Substitutions in a minibinder against a HEAT repeat-containing protein

The target is a HEAT repeat-containing protein from Halobacteriales.

Target sequence: MEDLPTDVRTVLSQLFAEGRRALAEDDDPATARESVTSAASVVRNKLPDGEFKRELRHGCERVVDLLDTGDEPADADAAVEYLAAMERRLDAVE

Starting binder: SKKKLKKAEKAFKKKLDKILGDDKELADAAQKVLFRRIKKGRISLEDFRKDLLKLAKSKGNEKDKDISKAAEKFYKEFKKEQ

The predicted pose of the binder on its target:
Amino acid sequence: MEDLPTDVRTVLSQLFAEGRRALAEDDDPATARESVTSAASVVRNKLPDGEFKRELRHGCERVVDLLDTGDEPADADAAVEYLAAMERRLDAVE
Amino acid sequence: SKKKLKKAEKAFKKKLDKILGDDKELADAAQKVLFRRIKKGRISLEDFRKDLLKLAKSKGNEKDKDISKAAEKFYKEFKKEQ
């Protein structure tokens, strides 16, 4: 969890924030899923292997699972909490 | 008009590509988030500029006045087509 390029951190933060706002302000889980899917690709391709990468990958997977419920209502509140947590994790990296 | 919107979007995208550098995947992700926020109609011009400036600063391009002008023009043309 040491050196994260500033441009990667900034893009990930904005993708997670977009997903959070889509859920919290617009009730738009499709947009949230698209933003998190993009973030997951960036995590996979741009983050160095290690615990931080694994944590963000798991966080992205949890959000997608919470939003992909088929016929049941999405758990947007839980997804928002995961997204906010990932934003805080990114802010903690210098 | 739709022609003006397309022209403004293209100009903004061209300037954004220059600022975001050679990493195509990262540049594509950044563009997608910025365009999605505008297209959903929930972001103010001020907040759009803030996000753009953070991206520009992350690439050492925080003083690029041309990107700010292109962004404002695109934002305003998009809002006209709402």
């Amino acid at each position: 969890m040491e050196d994260l390029p500033t441009d990667v951190r900034t893009v990930l933060s904005q993708l997670f924030a977009e997903g959070r706002r889509a859920l919290a302000e617009d009730d738009d889980p499709a947009t949230a899923r698209e933003s998190v899917t993009s973030a997951a690709s960036v995590v996979r391709n741009k983050l160095p292997d290690g615990e931080f990468k694994r944590e963000l990958r798991h966080g992205c997977e949890r959000v997608v699972d919470l939003l992909d419920t088929g016929d049941e209502p999405a758990d947007a509140d839980a997804a928002v909490e995961y997204l906010a947590a990932m934003e805080r994790r990114l802010d903690a990296v210098e | 008009s739709k022609k003006k919107l397309k022209k403004a979007e293209k100009a903004f995208k061209k300037k954004l590509d220059k600022i975001l550098g050679d990493d195509k995947e990262l540049a594509d992700a950044a563009q997608k988030v910025l365009f999605r926020r505008i297209k959903k109609g929930r972001i103010s011009l001020e907040d759009f500029r803030k996000d753009l400036l953070k991206l520009a600063k992350s690439k050492g391009n925080e003083k690029d006045k041309d990107i700010s002008k292109a962004a404002e023009k695109f934002y305003k043309e998009f809002k006209k087509e709402q």

All structures and changes in binding described here are computed predictions, and none has been confirmed by measurement.

1. Can K32L+L55H be regarded as beneficial for engaging the target? Result: Yes, it is predicted to be beneficial, and this mutant becomes the incumbent, the design on which further substitutions are made. In binder helix 3, H55 keeps leucine's contacts with target T10 and Q14, reaches V11 and adds a hydrogen bond to Q14. In helix 2, K32 has no stable contact, whereas L32 grazes target L15, E34 and S38. This mutant alone cannot divide the credit.

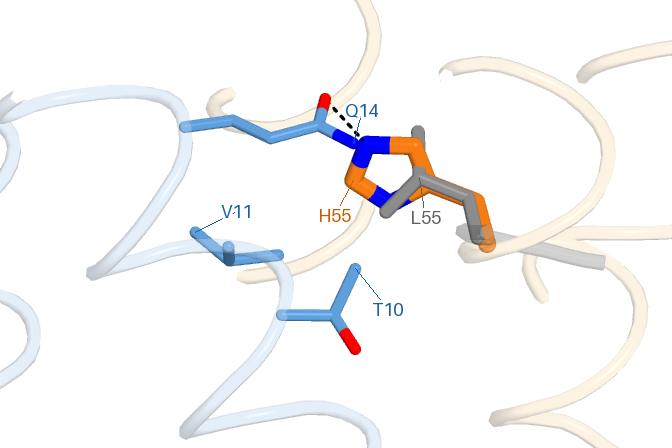
L55H beside target T10, V11 and Q14, with the old side chain gray, the new one orange and target residues blue. Dashes in these pictures mark polar contacts in a single prediction; the text goes by what most predictions agree on, which may be fewer bonds.

2. How does E25V rate as a modification to binding? Result: Very harmful, by prediction. Binder E25, in helix 2, hydrogen-bonds to target S41 and N45 and rests against N45 and K46. Valine touches target V42, N45 and K46, but that packing apparently cannot replace the hydrogen bonds and negative charge.

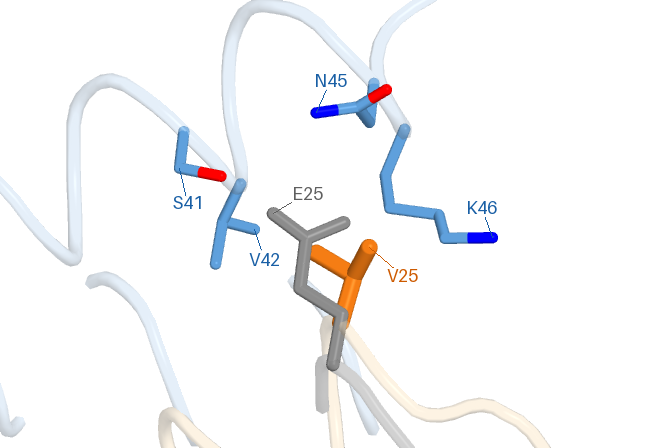
E25V with target S41, V42, N45 and K46.

3. Is there any binding benefit from H55L? Result: None; it is a large predicted liability. The restored leucine contacts only target T10, giving up V11 and Q14. Because binder L32 remains, this mutant isolates the histidine, whose ring probably suits the site by combining packing with a hydrogen bond.

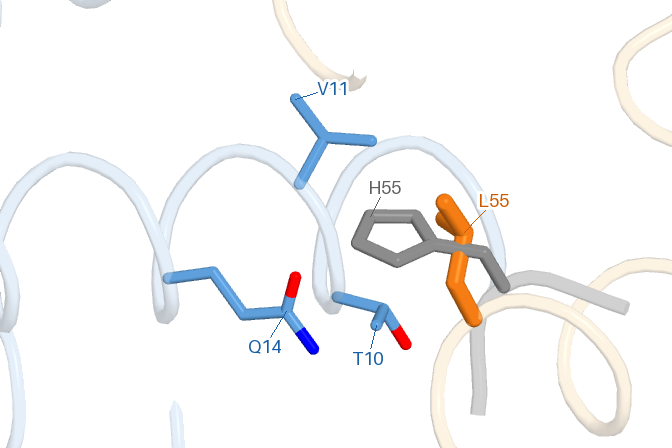
H55L with target T10, V11 and Q14.

4. Would the E25D mutant be preferred over the incumbent? Result: No, the incumbent is predicted to bind better. Aspartate keeps the charge but loses the hydrogen bonds to target S41 and N45, and only brushes N45 and K46. Being one methylene shorter, it probably lacks the reach.

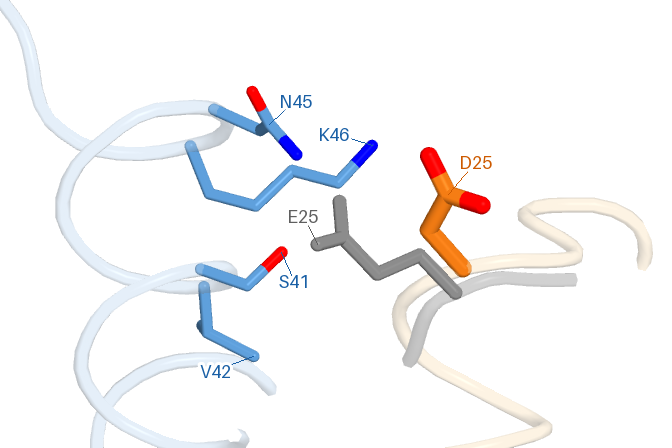
E25D with target S41, V42, N45 and K46.

5. Can E25K+R42Q be considered beneficial? Result: No, it is predicted to be strongly detrimental. The mutant cannot be placed reliably on the target, so its contacts are unknown. Lysine would bring positive charge near target K46, and glutamine cannot keep binder R42's salt bridges to the target's E25 and D26. Neither substitution is isolated here.

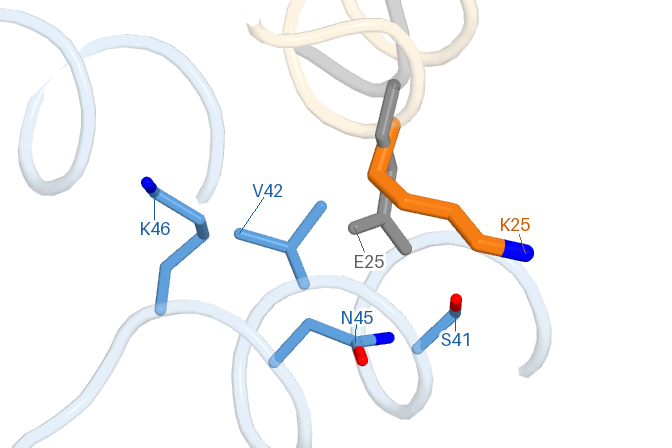
E25K with target S41, V42, N45 and K46.

6. How should R37G+K59R be rated for binding? Result: Very harmful, according to the prediction. Binder R37 lies against target R21, while G37 merely skims target E18. In helix 3, R59 retains lysine's salt bridge to target D7 but not its packing. Glycine may also destabilize helix 2, although either substitution could be responsible.

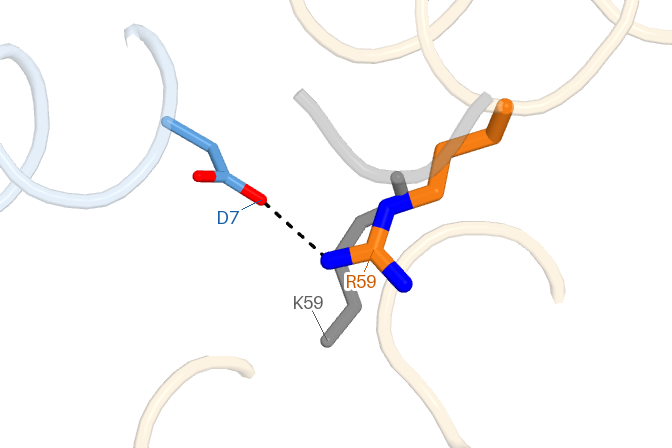
K59R near target D7, with the old binder superimposed on the new pose.

7. Does R42D bring any binding benefit? Result: No predicted benefit and no harm, so the incumbent stays. This binder loop position loses its salt bridges to the target's E25 and D26, and now puts a negative charge near target E25. The tolerance suggests that those bridges contribute little.

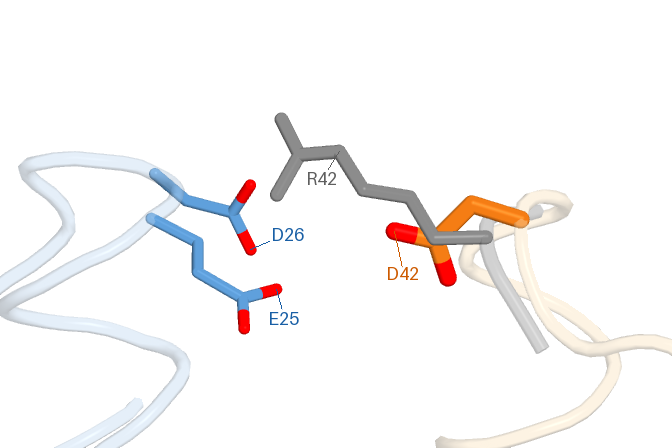
R42D with target E25 and D26.

8. Would E25R+R36K be preferred for engaging the target? Result: No, the incumbent is predicted to bind far better, and the mutant has no dependable bound arrangement. Besides reversing the charge at binder position 25, it replaces R36 of helix 2, which contacts target E18 and T31, pairs with E34 and hydrogen-bonds to S35. The separate cost of R36K is unknown.

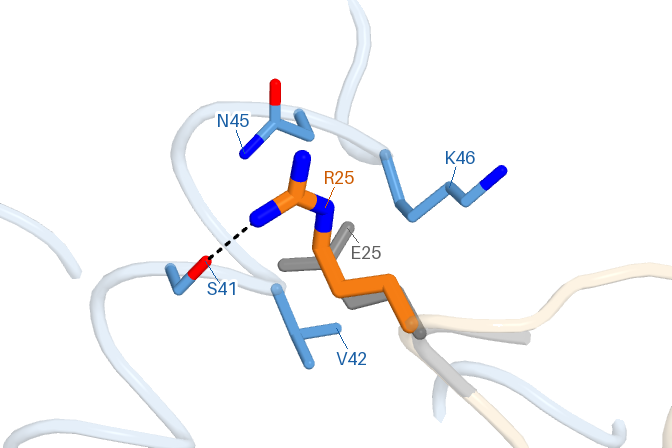
E25R with target S41, V42, N45 and K46.

9. Can D23E be counted as beneficial? Result: No, it is computed to be highly detrimental. Either acid in this binder loop forms a salt bridge with target K46, but the longer glutamate also approaches target D7, plausibly causing repulsion. Binder E25 also loses its packing against target K46.

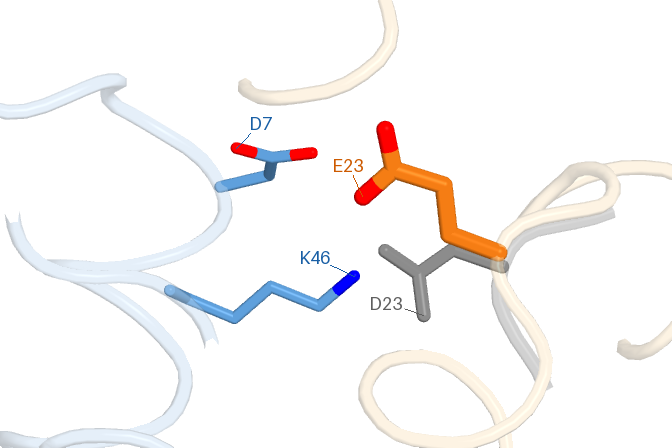
D23E with target D7 and K46.

10. How does R37K rate as a change to binding? Result: Beneficial, by prediction, and the mutant becomes the incumbent. Binder R37 presses against the likewise positive target R21, whereas K37 lies against target Q14. Relief of that repulsion is a likely explanation, and the gain comes despite binder K40 losing a salt bridge to target D26.

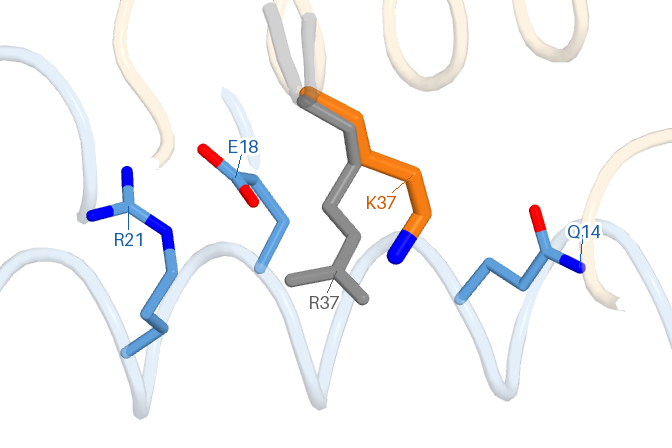
R37K with target Q14, E18 and R21.

11. With binder K37 in place, is there any benefit from H55L? Result: None; it is again a large predicted liability. Leucine only grazes target T10 and V11 and loses the hydrogen bond to Q14. Binder K37 also leaves target Q14, so histidine may help support neighboring contacts.

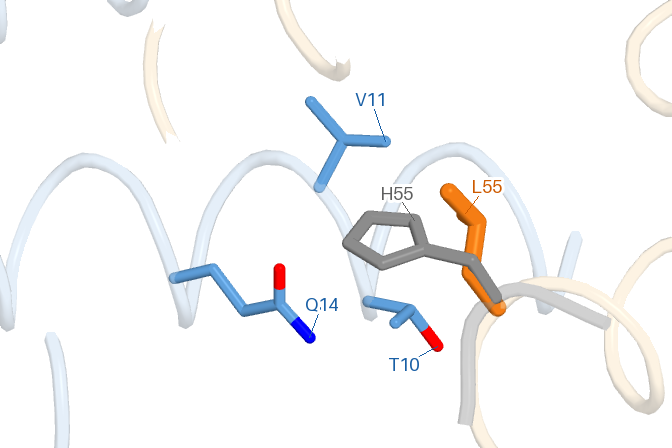
H55L beside target T10, V11 and Q14.

12. Would the K54A mutant be preferred over the incumbent? Result: No; neither is predicted to bind better, and K54 stays. Both lysine and alanine at this helix 3 position make only glancing contact with target T10 and Q14, so there seems little to lose.

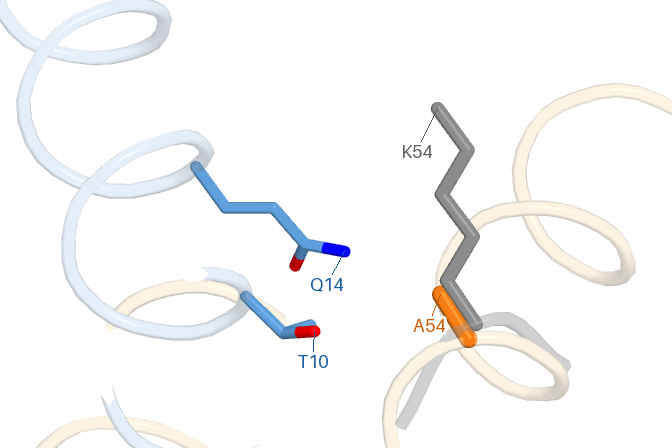
K54A with target T10 and Q14.

13. Can L32K be regarded as beneficial? Result: No, it is predicted to be detrimental. Lysine keeps a faint contact with target S38 but loses those with L15 and E34. This reversal shows that binder L32 contributes in its own right, perhaps through light nonpolar contact with target L15.

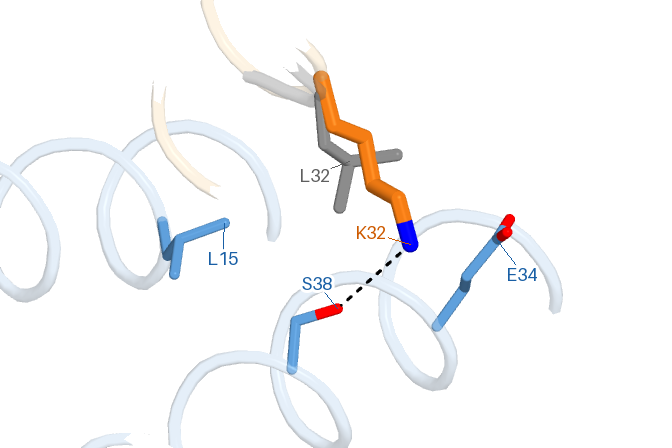
L32K with target L15, E34 and S38.

14. What rating does E25V+D51V earn for binding? Result: Very harmful, as modelled, with no reliable placement on the target. In the incumbent, D51 of helix 3 sits against target Q14 and shares a backbone hydrogen bond with it. E25V is already damaging alone, so this mutant cannot establish the effect of D51V.

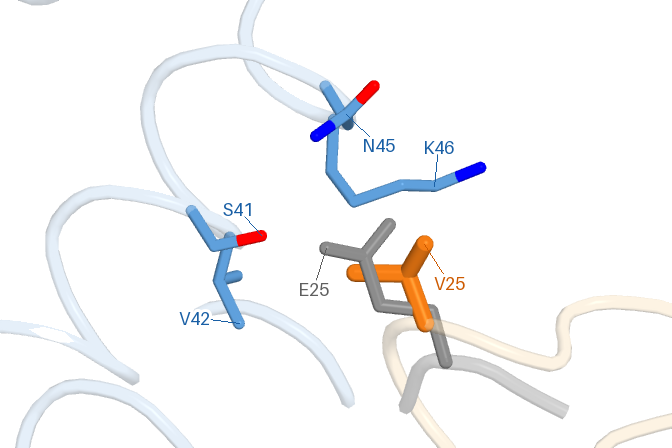
E25V beside target S41, V42, N45 and K46.

15. Is there any binding benefit from D51V alone? Result: None; it is a major predicted liability. Valine scarcely reaches target Q14, and the backbone hydrogen bond disappears. Binder K40 trades target D28 and T31 for D26, while binder H55 loses target V11. The beta-branched valine may disturb helix 3 and shift the binder, and new contacts elsewhere evidently do not compensate.

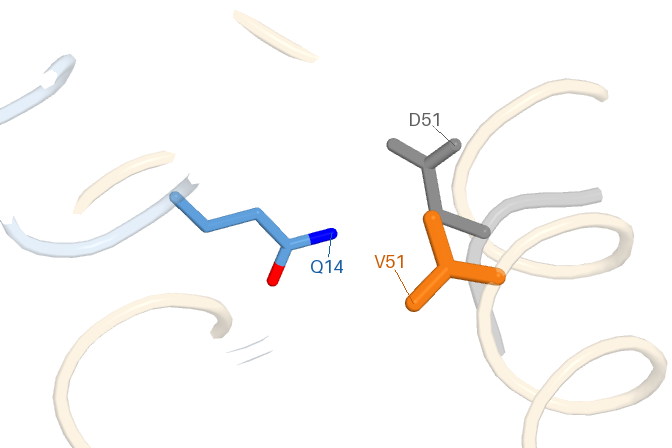
D51V near target Q14, with the old binder superimposed on the new pose.

16. Would E25V+Q82N be favored over the incumbent? Result: No, the incumbent is expected to bind far better. Valine again rests against target V42, N45 and K46, without glutamate's hydrogen bonds or its salt bridge to K46. The binder's terminal residue 82 makes no lasting contact in either form, and E25V is probably enough to explain the loss.

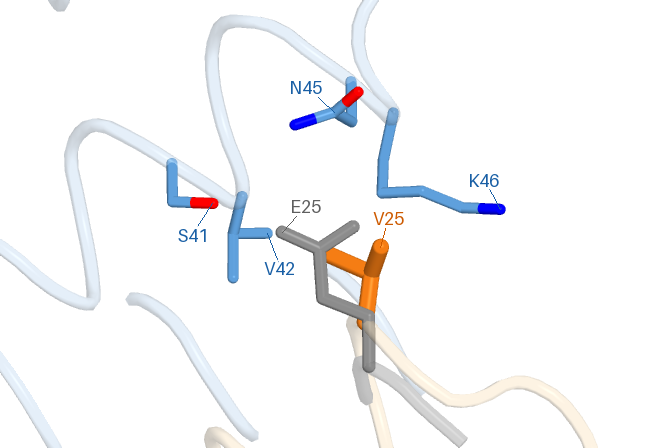
E25V among target S41, V42, N45 and K46.

17. Can K54A+E62V be considered beneficial? Result: No, it is predicted to be strongly detrimental. Binder position 54 still brushes target T10 and Q14, and loop position 62 has no stable target contact before or after. Elsewhere, binder K37 moves from target Q14 to E18, and binder K40 loses its hydrogen bond to target T31. Since K54A alone is neutral, suspicion falls on E62V or the combination, but contacts at the substituted positions do not explain the loss.

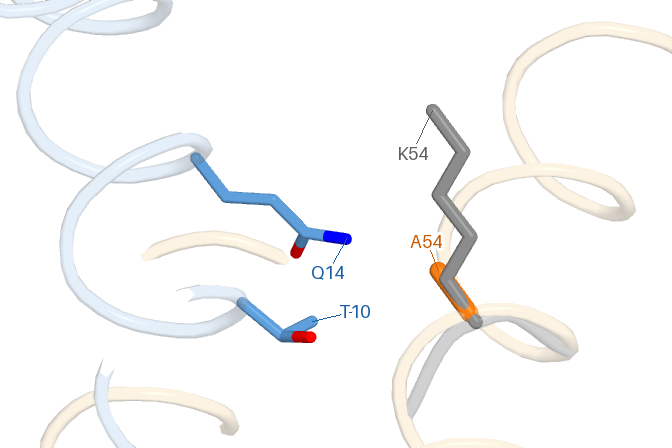
K54A beside target T10 and Q14.

18. How does D51V+K54A rate for binding? Result: Very harmful, by prediction. No trustworthy bound structure emerges, so the fate of the contacts with target T10 and Q14 is unknown. The single mutants point to D51V as the likely cause.

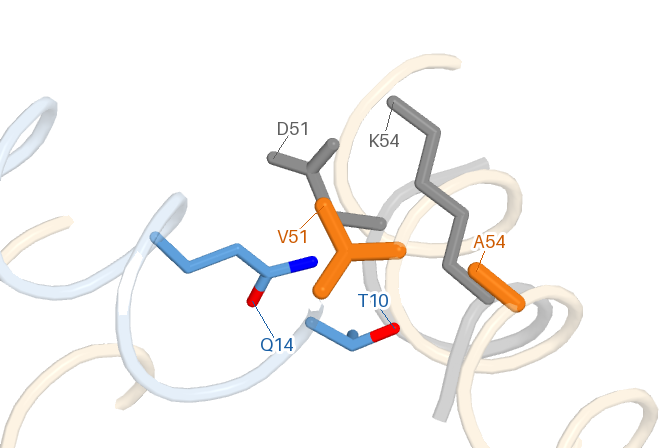
D51V+K54A near target T10 and Q14, with the mutant superimposed on the earlier design's pose.

19. Does L32V offer any binding benefit? Result: None; it is a predicted liability. Valine loses leucine's light contacts with target L15, E34 and S38, and binder K40 loses its salt bridge to target D28. With lysine also worse here, the position seems to favor both reach and nonpolar character; valine's lower helix propensity may matter too.

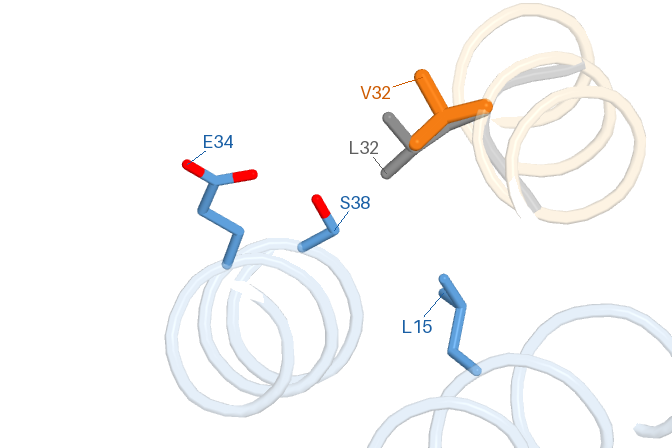
L32V with target L15, E34 and S38.

The best design overall carries K32L+R37K+L55H. It is predicted to bind far better than the starting binder, and its interface is modelled with confidence.

Final binder: SKKKLKKAEKAFKKKLDKILGDDKELADAAQLVLFRKIKKGRISLEDFRKDLLKHAKSKGNEKDKDISKAAEKFYKEFKKEQ

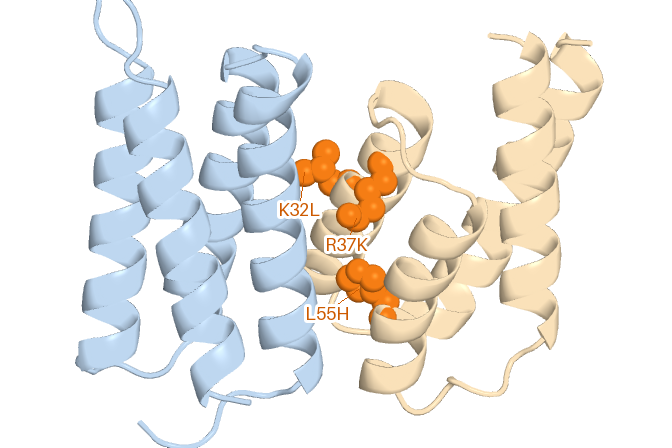
The whole final complex, with the target pale blue, the binder pale orange and the side chains of K32L+R37K+L55H as orange spheres.

The predictions favor a binder with acids of particular lengths near target K46: glutamate at position 25, long enough to hydrogen-bond to target S41 and N45, and aspartate at 23, short enough to avoid target D7. Around target Q14, they favor histidine at binder position 55 for packing and hydrogen bonding, aspartate over valine at 51, and lysine over arginine at 37. Leucine is the preferred residue among those tried at 32.

The modelled interface also includes nonpolar binder L26 against target D7, V8 and V11, and binder V33 against target Q14, L15 and E18. Binder R36, K40 and K59 pair with target E34, D28 and D7, respectively. None of these binder positions is tested alone, so their importance is inferred from contacts.

Binder positions 42 and 54 tolerate the single substitutions tried. The predictions argue against shortening binder E25 or removing its negative charge, bringing like charges toward target D7 or R21, returning to leucine at 55, and placing valine at 25, 32 or 51. They also suggest caution at binder E62, even though it has no lasting contact with the target.